Tuning a minibinder against an AIG2-like protein

The starting design is a 73-residue minibinder with a short strand and three helices. Its strand pairs with a strand of the target, a gamma-glutamylcyclotransferase AIG2-like domain-containing protein from Bacteroidota, while its first and third helices rest on the adjoining surface.

Target sequence: MTCLLFVYGTLLQYDNEFARYLRQKCTFVSTGVIHGQLYDLGEYPGLIITSDANQLVHGNIYEMTHPEEVLKRLDFYEGVGTDEEQPNLYRREMHSVIINNGILKAWVYVYNRSIENAISIPGGDYMEYVNKKSPGK

Starting binder: NSREVVILDFDKYSPEMRAVLEELLKALRNGDVEKAREALSILSEMAKNDPDVSENAIDFIEAVREYLEELSQ

Predicted structure:
Amino acid sequence: MTCLLFVYGTLLQYDNEFARYLRQKCTFVSTGVIHGQLYDLGEYPGLIITSDANQLVHGNIYEMTHPEEVLKRLDFYEGVGTDEEQPNLYRREMHSVIINNGILKAWVYVYNRSIENAISIPGGDYMEYVNKKSPGK
Amino acid sequence: NSREVVILDFDKYSPEMRAVLEELLKALRNGDVEKAREALSILSEMAKNDPDVSENAIDFIEAVREYLEELSQ
């Protein structure tokens, strides 16, 4: 099972409970970029992978020591699974991520609902975007 | 088969090949697909002409080729 995870949204936030879980259970590998578009969905962002987008999304790559355990926990957080609300909020897919010194295949939570009326996040950098909306705190 | 993790060890490459690898990575990180294709073409030719080319370089070239093909679909 692939042991790498790319995170680009609320899991980047230092005070987020699940982000702390991820940092405790996983090893930071690198920052990186994925080809896609990032949207503001209110309380969280959504990534759409598309060949029509000429945008990159910035994020972090983690190595999961216990991928089955970690992914089960994160699937719950991201609303993924047959037992979760349908359509699922996100879906989990394998995608290529570009880092400074290589290319990696990683698990990514891609937005699975409509982005109709969603605002694009320019620059594809969620933490930069959130900091501009609420600077200082 | 799929190349899941390709990390470049720049110390293994000639200065000329390293320069092209760095241009390719920069293009990929900037989303400049046309520059990435150009650098990949140059890198592929260099790899064909180098009997000592590392498996790491071959794996990287193939991983990037697959990635760029996915983007053009």
């Amino acid at each position: 099972m692939t042991c790498l995870l790319f995170v680009y949204g609320t899991l980047l936030q230092y005070d987020n409970e699940f982000a702390r879980y991820l940092r405790q259970k996983c090893t930071f590998v690198s920052t990186g970029v994925i080809h896609g578009q990032l949207y503001d969905l209110g309380e969280y962002p959504g990534l759409i992978i598309t060949s029509d987008a000429n945008q990159l999304v910035h994020g972090n790559i983690y190595e999961m020591t216990h991928p089955e355990e970690v992914l089960k926990r994160l699937d719950f957080y991201e609303g993924v699974g047959t037992d979760e609300e349908q359509p699922n909020l996100y879906r989990r897919e394998m995608h290529s991520v570009i880092i400074n010194n290589g290319i990696l295949k990683a698990w990514v939570y891609v937005y699975n609902r409509s982005i109709e009326n969603a605002i694009s996040i320019p620059g594809g950098d969620y933490m930069e975007y959130v900091n501009k909306k609420s600077p200082g705190k | 088969n799929s190349r899941e993790v390709v990390i470049l060890d720049f110390d293994k490459y000639s200065p000329e090949m390293r320069a092209v690898l760095e241009e390719l990575l920069k293009a990929l990180r900037n989303g400049d697909v046309e520059k990435a294709r150009e650098a990949l073409s140059i890198l592929s030719e260099m790899a064909k002409n180098d009997p000592d080319v590392s498996e790491n370089a071959i794996d990287f070239i193939e991983a990037v080729r697959e990635y760029l093909e996915e983007l053009s679909q």

Binder residues Glu4, Val6 and Leu8 make backbone hydrogen bonds with target Lys105, Ile103 and Asn101, respectively. In binder helix 1, Leu25, Leu28 and Arg29 cover target Ile98 and the turn from Asn100 to Gly102. In helix 3, Phe60 and Tyr67 meet target Ile103, while Tyr67 and Leu71 lean on target His35.

All structures, and all verdicts on whether binding rises, falls or holds, come from computation rather than measurement. Each mutant is built from and compared with the reference, the best design so far. Mutations are always in the binder.

1. Problem: What happens with Glu4 to Asp and Asn30 to Gln? Solution: The mutant scores above the start and becomes the reference. Just before the binder's strand, the shorter Asp4 keeps its backbone bond and packing with target Lys105 but loses a hydrogen bond to target Thr2. Position 30, in helix 1, only grazes target Leu56 either way. These contacts do not explain the gain.

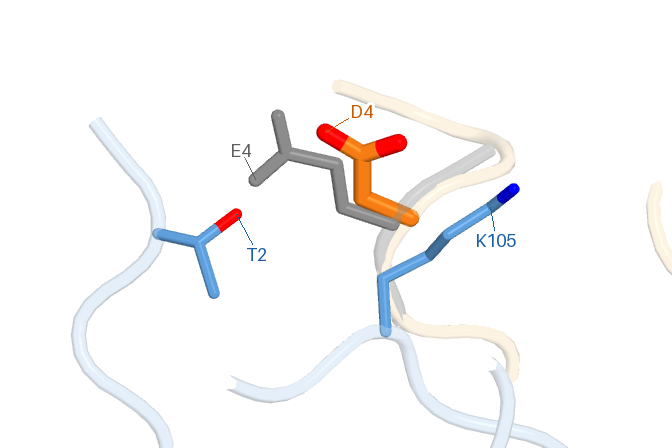
Glu4 to Asp, with the old side chain gray, the new one orange, and target Thr2 and Lys105 blue. Throughout, dashed lines are the polar contacts of just the one model drawn; the text counts only contacts that most of the models share.

2. Problem: How does Tyr67 to His fare in helix 3? Solution: It scores level with the reference and is not kept. The smaller ring still touches target Ser96 and Ile103, but gives up Ile98 and both the packing and hydrogen bond with His35. Those contacts appear dispensable here.

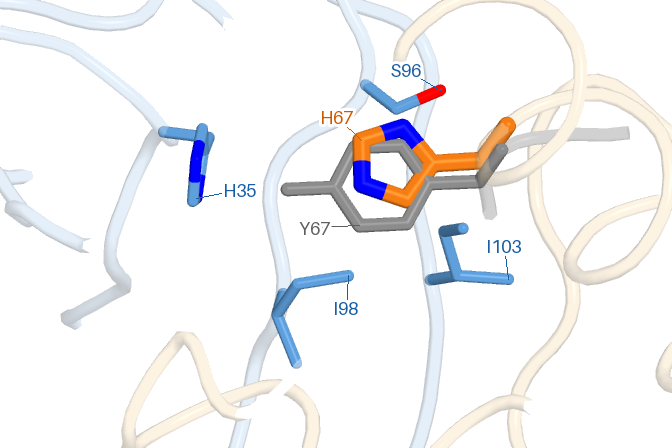
Tyr67 to His beside target His35, Ser96, Ile98 and Ile103.

3. Problem: What comes of Arg3 to Thr with Leu25 to Gln? Solution: The pair is predicted to weaken binding. Position 3, in the opening loop, loses only a faint contact with target Lys105. Leu25 lay against target Asn101 and Gly102, whereas Gln25 meets Asn100 and hydrogen-bonds to the backbone of Ile99, Asn100 and Gly102. Those bonds may not repay the cost of stripping water from an amide, though neither mutation is isolated.

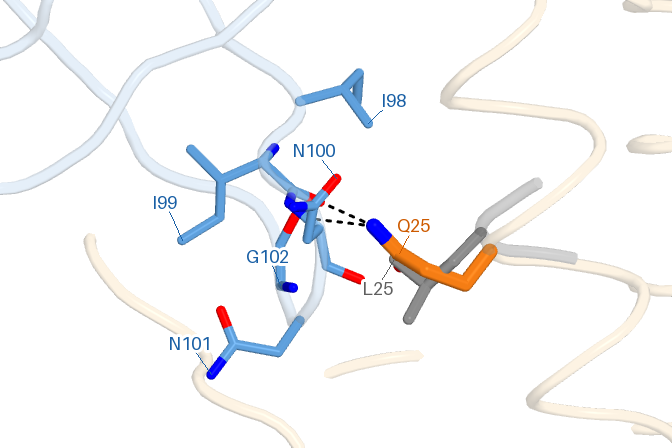
Leu25 to Gln beside the target stretch from Ile98 to Gly102.

4. Problem: Where do Val5 to Leu and Leu71 to Thr lead? Solution: This mutant is inferior by the score. Strand residue 5 still contacts target Leu104, and residue 71 still contacts target His35, but binder Arg29 loses target Ile98. Leucine generally suits strands less than valine, and threonine offers less nonpolar surface than leucine, so either could contribute.

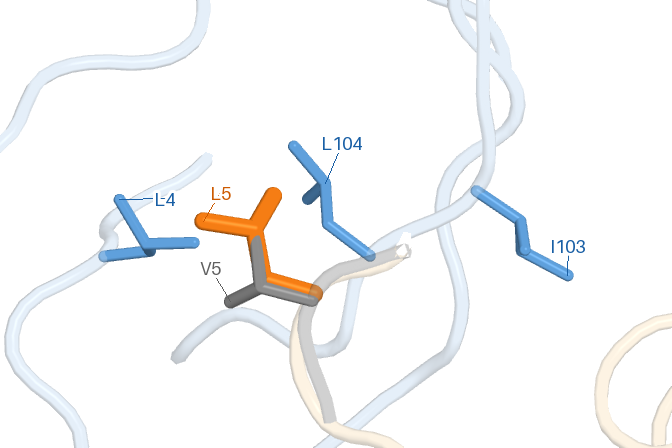
Val5 to Leu near target Leu4, Ile103 and Leu104.

5. Problem: What does Lys35 to Arg do in helix 2? Solution: Predicted binding is about unchanged, and the reference stays. Neither positive side chain has a lasting contact with the target. Binder Val64 gains packing with target Ile103, and binder Glu70 a salt bridge with target Lys105, without evident benefit.

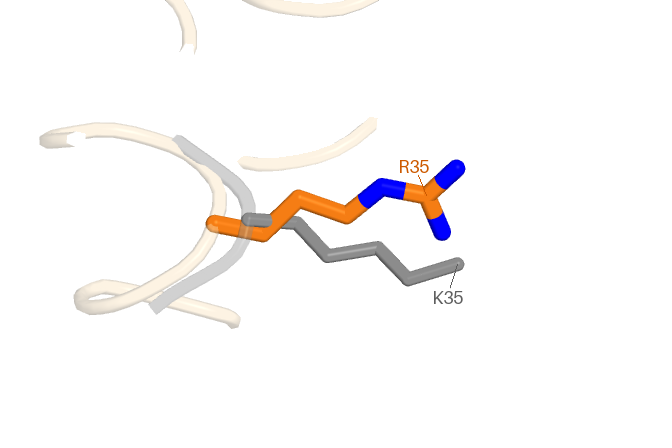
Lys35 to Arg, with no target residue near enough to draw.

6. Problem: How do Ile7 to Met and Leu25 to Tyr perform? Solution: They score far below the reference. Previously, strand residue Ile7 skimmed the target around Ile99 and Leu104, and binder Leu25 sat against the target's turn. Now the binder cannot be placed reliably, so there are no new contacts to interpret. Tyrosine may be too bulky for the turn, but the methionine could also matter.

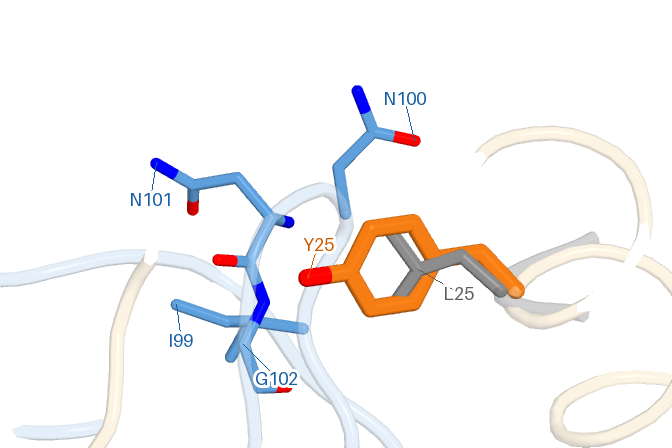
Leu25 to Tyr with target Ile99, Asn100, Asn101 and Gly102.

7. Problem: What follows from Val5 to Leu with Gly31 to Leu? Solution: Binding is predicted to weaken. Leu5 keeps target Leu104, and loop residue 31 goes from brushing several target residues to resting on His35. Binder Asp4, Arg29 and Val33 lose packing with target Lys105, Ile98 and Ala53, respectively, although binder Glu70 gains a salt bridge to Lys105. Replacing a flexible glycine may strain the loop, but Leu5 is also a suspect.

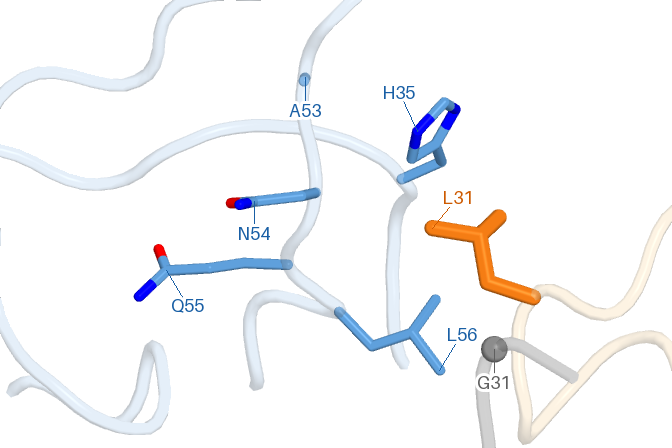
Gly31 to Leu near target His35, Ala53, Asn54 and Leu56.

8. Problem: What about Val5 to Leu with Arg29 to Trp? Solution: The combination scores below the reference. Trp29 retains arginine's contacts with target Ile98, Ile99 and Asn100 and adds target Gly32 and Val33. Binder Glu66 gains a salt bridge with target Lys105, and Leu5 stays on target Leu104. The contacts do not explain the loss. Leu5 is common to three inferior mutants, which suggests a cost without proving one.

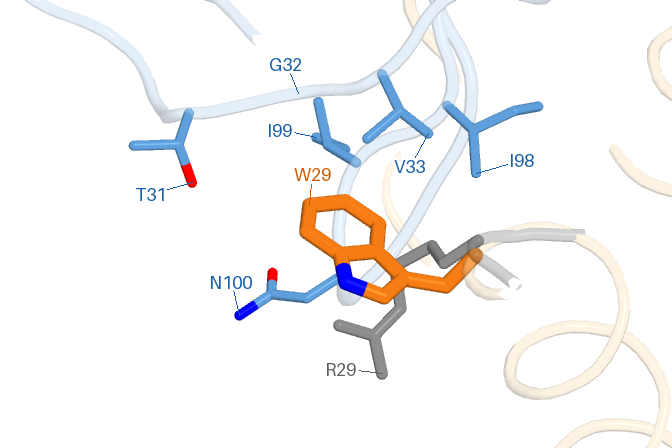
Arg29 to Trp near target Gly32, Val33, Ile98, Ile99 and Asn100.

9. Problem: How do Arg29 to His and Leu71 to Ser compare? Solution: They roughly tie with the reference and are not carried forward. His29 loses target Asn100 but keeps Ile98 and Ile99, bonding to the latter's backbone. Ser71 leaves target His35. Among other shifts, binder Ala63 settles on target Ile103 and binder Glu66 pairs with target Lys105, perhaps offsetting the losses.

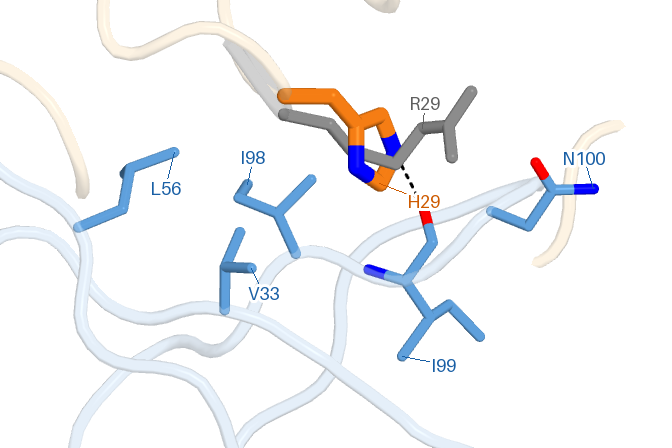
Arg29 to His near target Val33, Leu56, Ile98, Ile99 and Asn100.

10. Problem: What is the effect of Phe60 to Glu with Tyr67 to Thr? Solution: The mutant is far inferior by the score. Glu60 abandons phenylalanine's contacts with target Gly102 and Ile103. Thr67 reaches only target Ile103, losing His35, Ser96 and Ile98. New contacts from binder Leu8, Leu28 and Arg29 do not compensate. Removing both rings probably uncovers the hydrophobic patch around target Ile103, though each mutation's share is unknown.

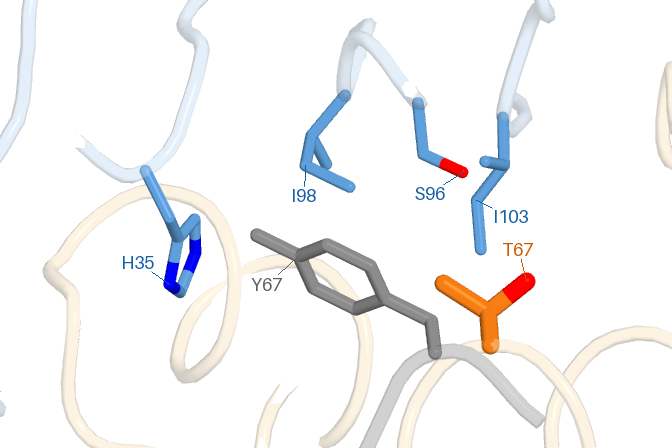
Tyr67 to Thr beside target His35, Ser96, Ile98 and Ile103.

11. Problem: What does Phe10 to Leu do in the loop after the strand? Solution: It is predicted to strengthen binding and joins the reference. Phe10 only brushed target Asn101, and Leu10 has no persistent target contact, but binder Leu8 gains a further hydrogen bond from its backbone to Asn101. The benefit may be indirect, with the smaller side chain letting the loop settle.

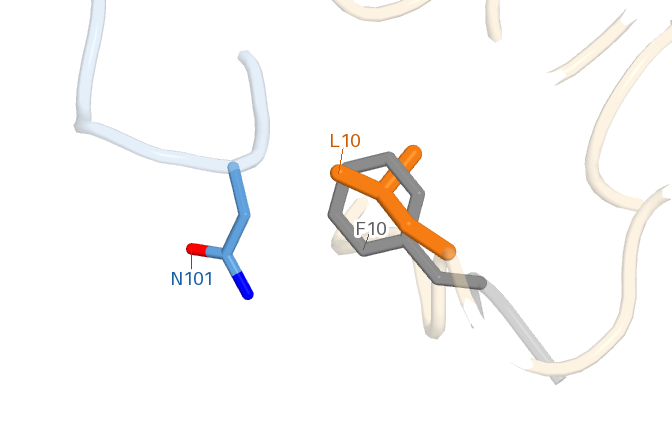
Phe10 to Leu near target Asn101.

12. Problem: How does Val20 to Thr fare alongside Tyr67 to His? Solution: The score hardly moves, so the reference stands. Position 20, in helix 1, stays off the interface. His67 loses target Ile98 but keeps Ser96, Ile103 and, this time, the packing and hydrogen bond with His35. Binder Val64 also reaches target Ile103. Again, a smaller ring seems adequate.

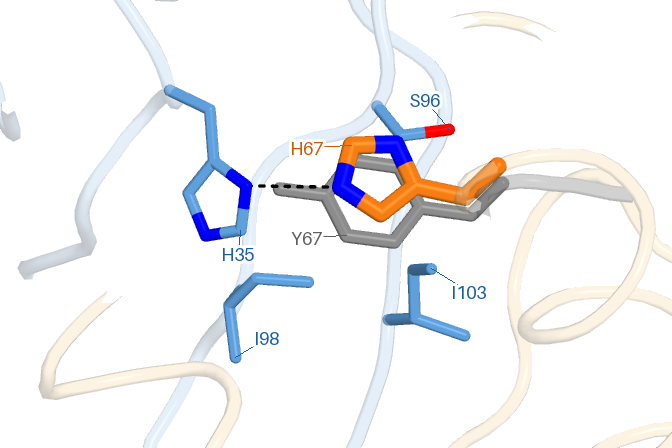
Tyr67 to His among target His35, Ser96, Ile98 and Ile103.

13. Problem: What happens with Ala63 to Asp in helix 3? Solution: This single mutation is predicted to weaken binding greatly. Both residues make only glancing contact with target Ile103, so the contacts alone say little. However, position 63 lies between the binder's rings at 60 and 67, where a charge would probably be cut off from water in nonpolar surroundings. Aspartate also favors helices less than alanine does.

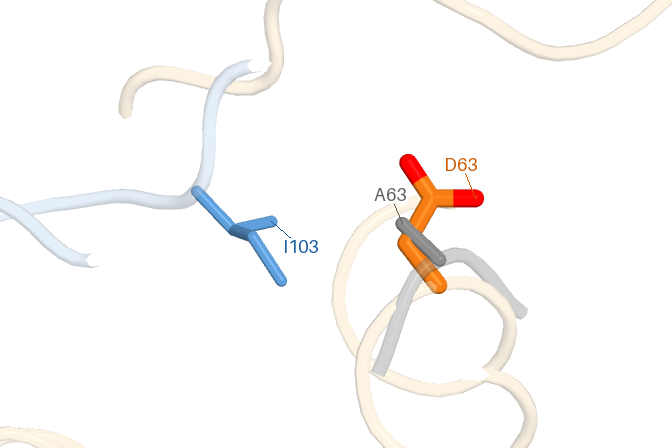
Ala63 to Asp next to target Ile103.

14. Problem: What comes of Arg29 to Ser? Solution: It scores on a par with the reference and is not adopted. Arginine lay along target Ile98, Ile99 and Asn100 and bonded to the Asn100 backbone, while serine only skims the area. Holding a long, flexible side chain in place may cost about as much as its contacts return.

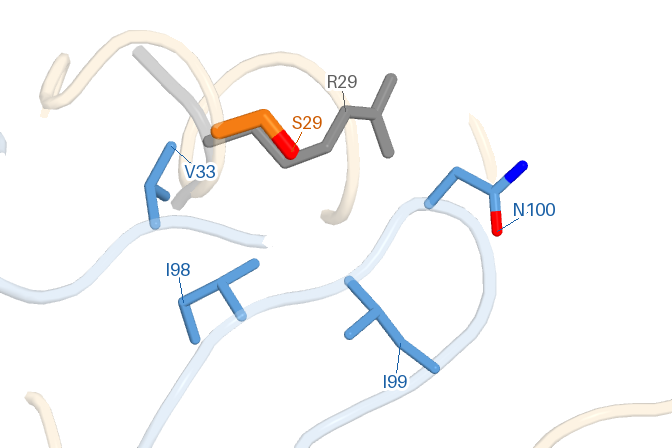
Arg29 to Ser near target Val33, Ile98, Ile99 and Asn100.

15. Problem: Where do Val6 to Ile and Tyr67 to Phe lead? Solution: The mutant is superior by the score and becomes the reference. Ile6 keeps its backbone bond to target Ile103 and now packs against that residue too. Phe67 retains target His35, Ser96 and Ile103, losing Ile98 and the hydrogen bond to His35. Binder Val5 gains target Leu4, the binder's Leu28 backbone bonds to His35, and binder Arg29 trades target Ile99 for Val33. Fuller nonpolar cover of Ile103 is a plausible cause, but neither mutation can be credited alone.

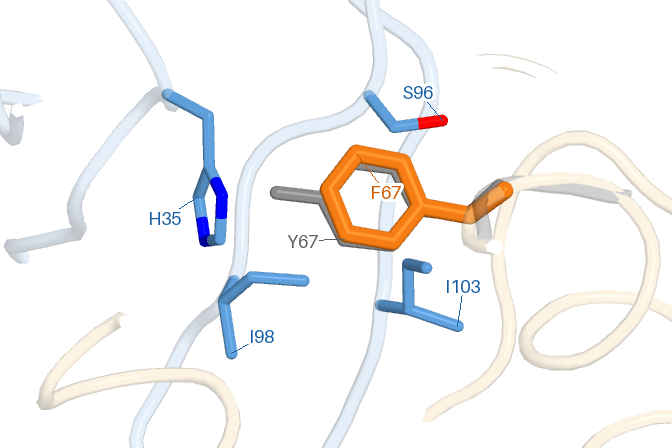
Tyr67 to Phe beside target His35, Ser96, Ile98 and Ile103.

16. Problem: How does Arg29 to Ser behave in this new reference? Solution: Predicted binding stays about the same, and arginine remains. Serine gives up hydrogen bonds to target Asn100 and close packing with target Val33, Ile98 and Asn100, leaving only light touches. Once more, a well-connected residue seems to add little overall.

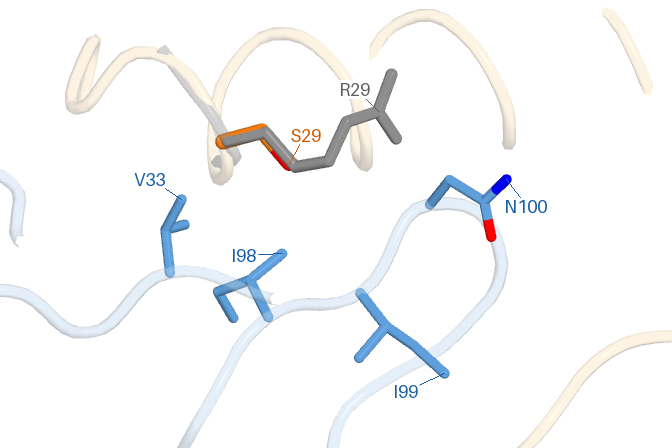
Arg29 to Ser with target Val33, Ile98, Ile99 and Asn100.

The best design is mutant 15, carrying Glu4 to Asp, Val6 to Ile, Phe10 to Leu, Asn30 to Gln and Tyr67 to Phe. It scores far above the start, and its interface is predicted with confidence.

Final binder: NSRDVIILDLDKYSPEMRAVLEELLKALRQGDVEKAREALSILSEMAKNDPDVSENAIDFIEAVREFLEELSQ

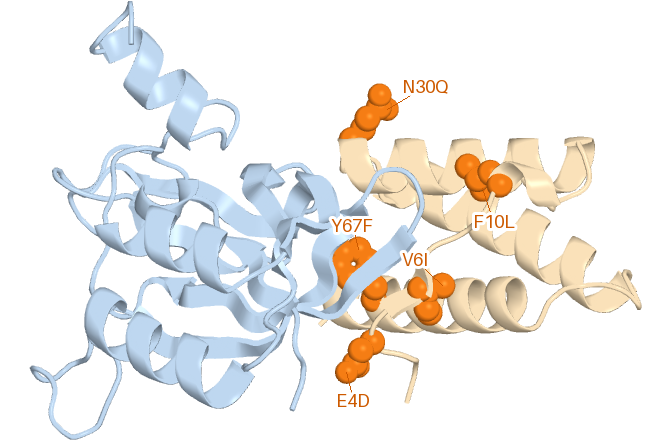
The final complex, with the target pale blue, the binder pale orange and side chains that differ from the start as orange spheres.

So what does this target want? The predictions favor a binder whose positions 4, 6 and 8 pair through the backbone with target Lys105, Ile103 and Asn101, with beta-branched, nonpolar Val5, Ile6 and Ile7 along its strand. They also favor hydrophobic cover for target Ile103, supplied by binder Ile6, Phe60, a small Ala63 and a ring at 67. Histidine matches tyrosine there, and the best design uses phenylalanine.

Binder Leu25 lies against the target's turn and Leu28 against target Ile98, while leucine is preferred over phenylalanine at binder position 10. Position 29 is forgiving, accepting serine despite the lost contacts.

The clearest thing the predictions disfavor is aspartate at binder position 63, along with replacing both rings at 60 and 67 by polar residues. Leucine at 5 or 31 and glutamine or tyrosine at 25 also look unfavorable, although that evidence comes only from paired mutations.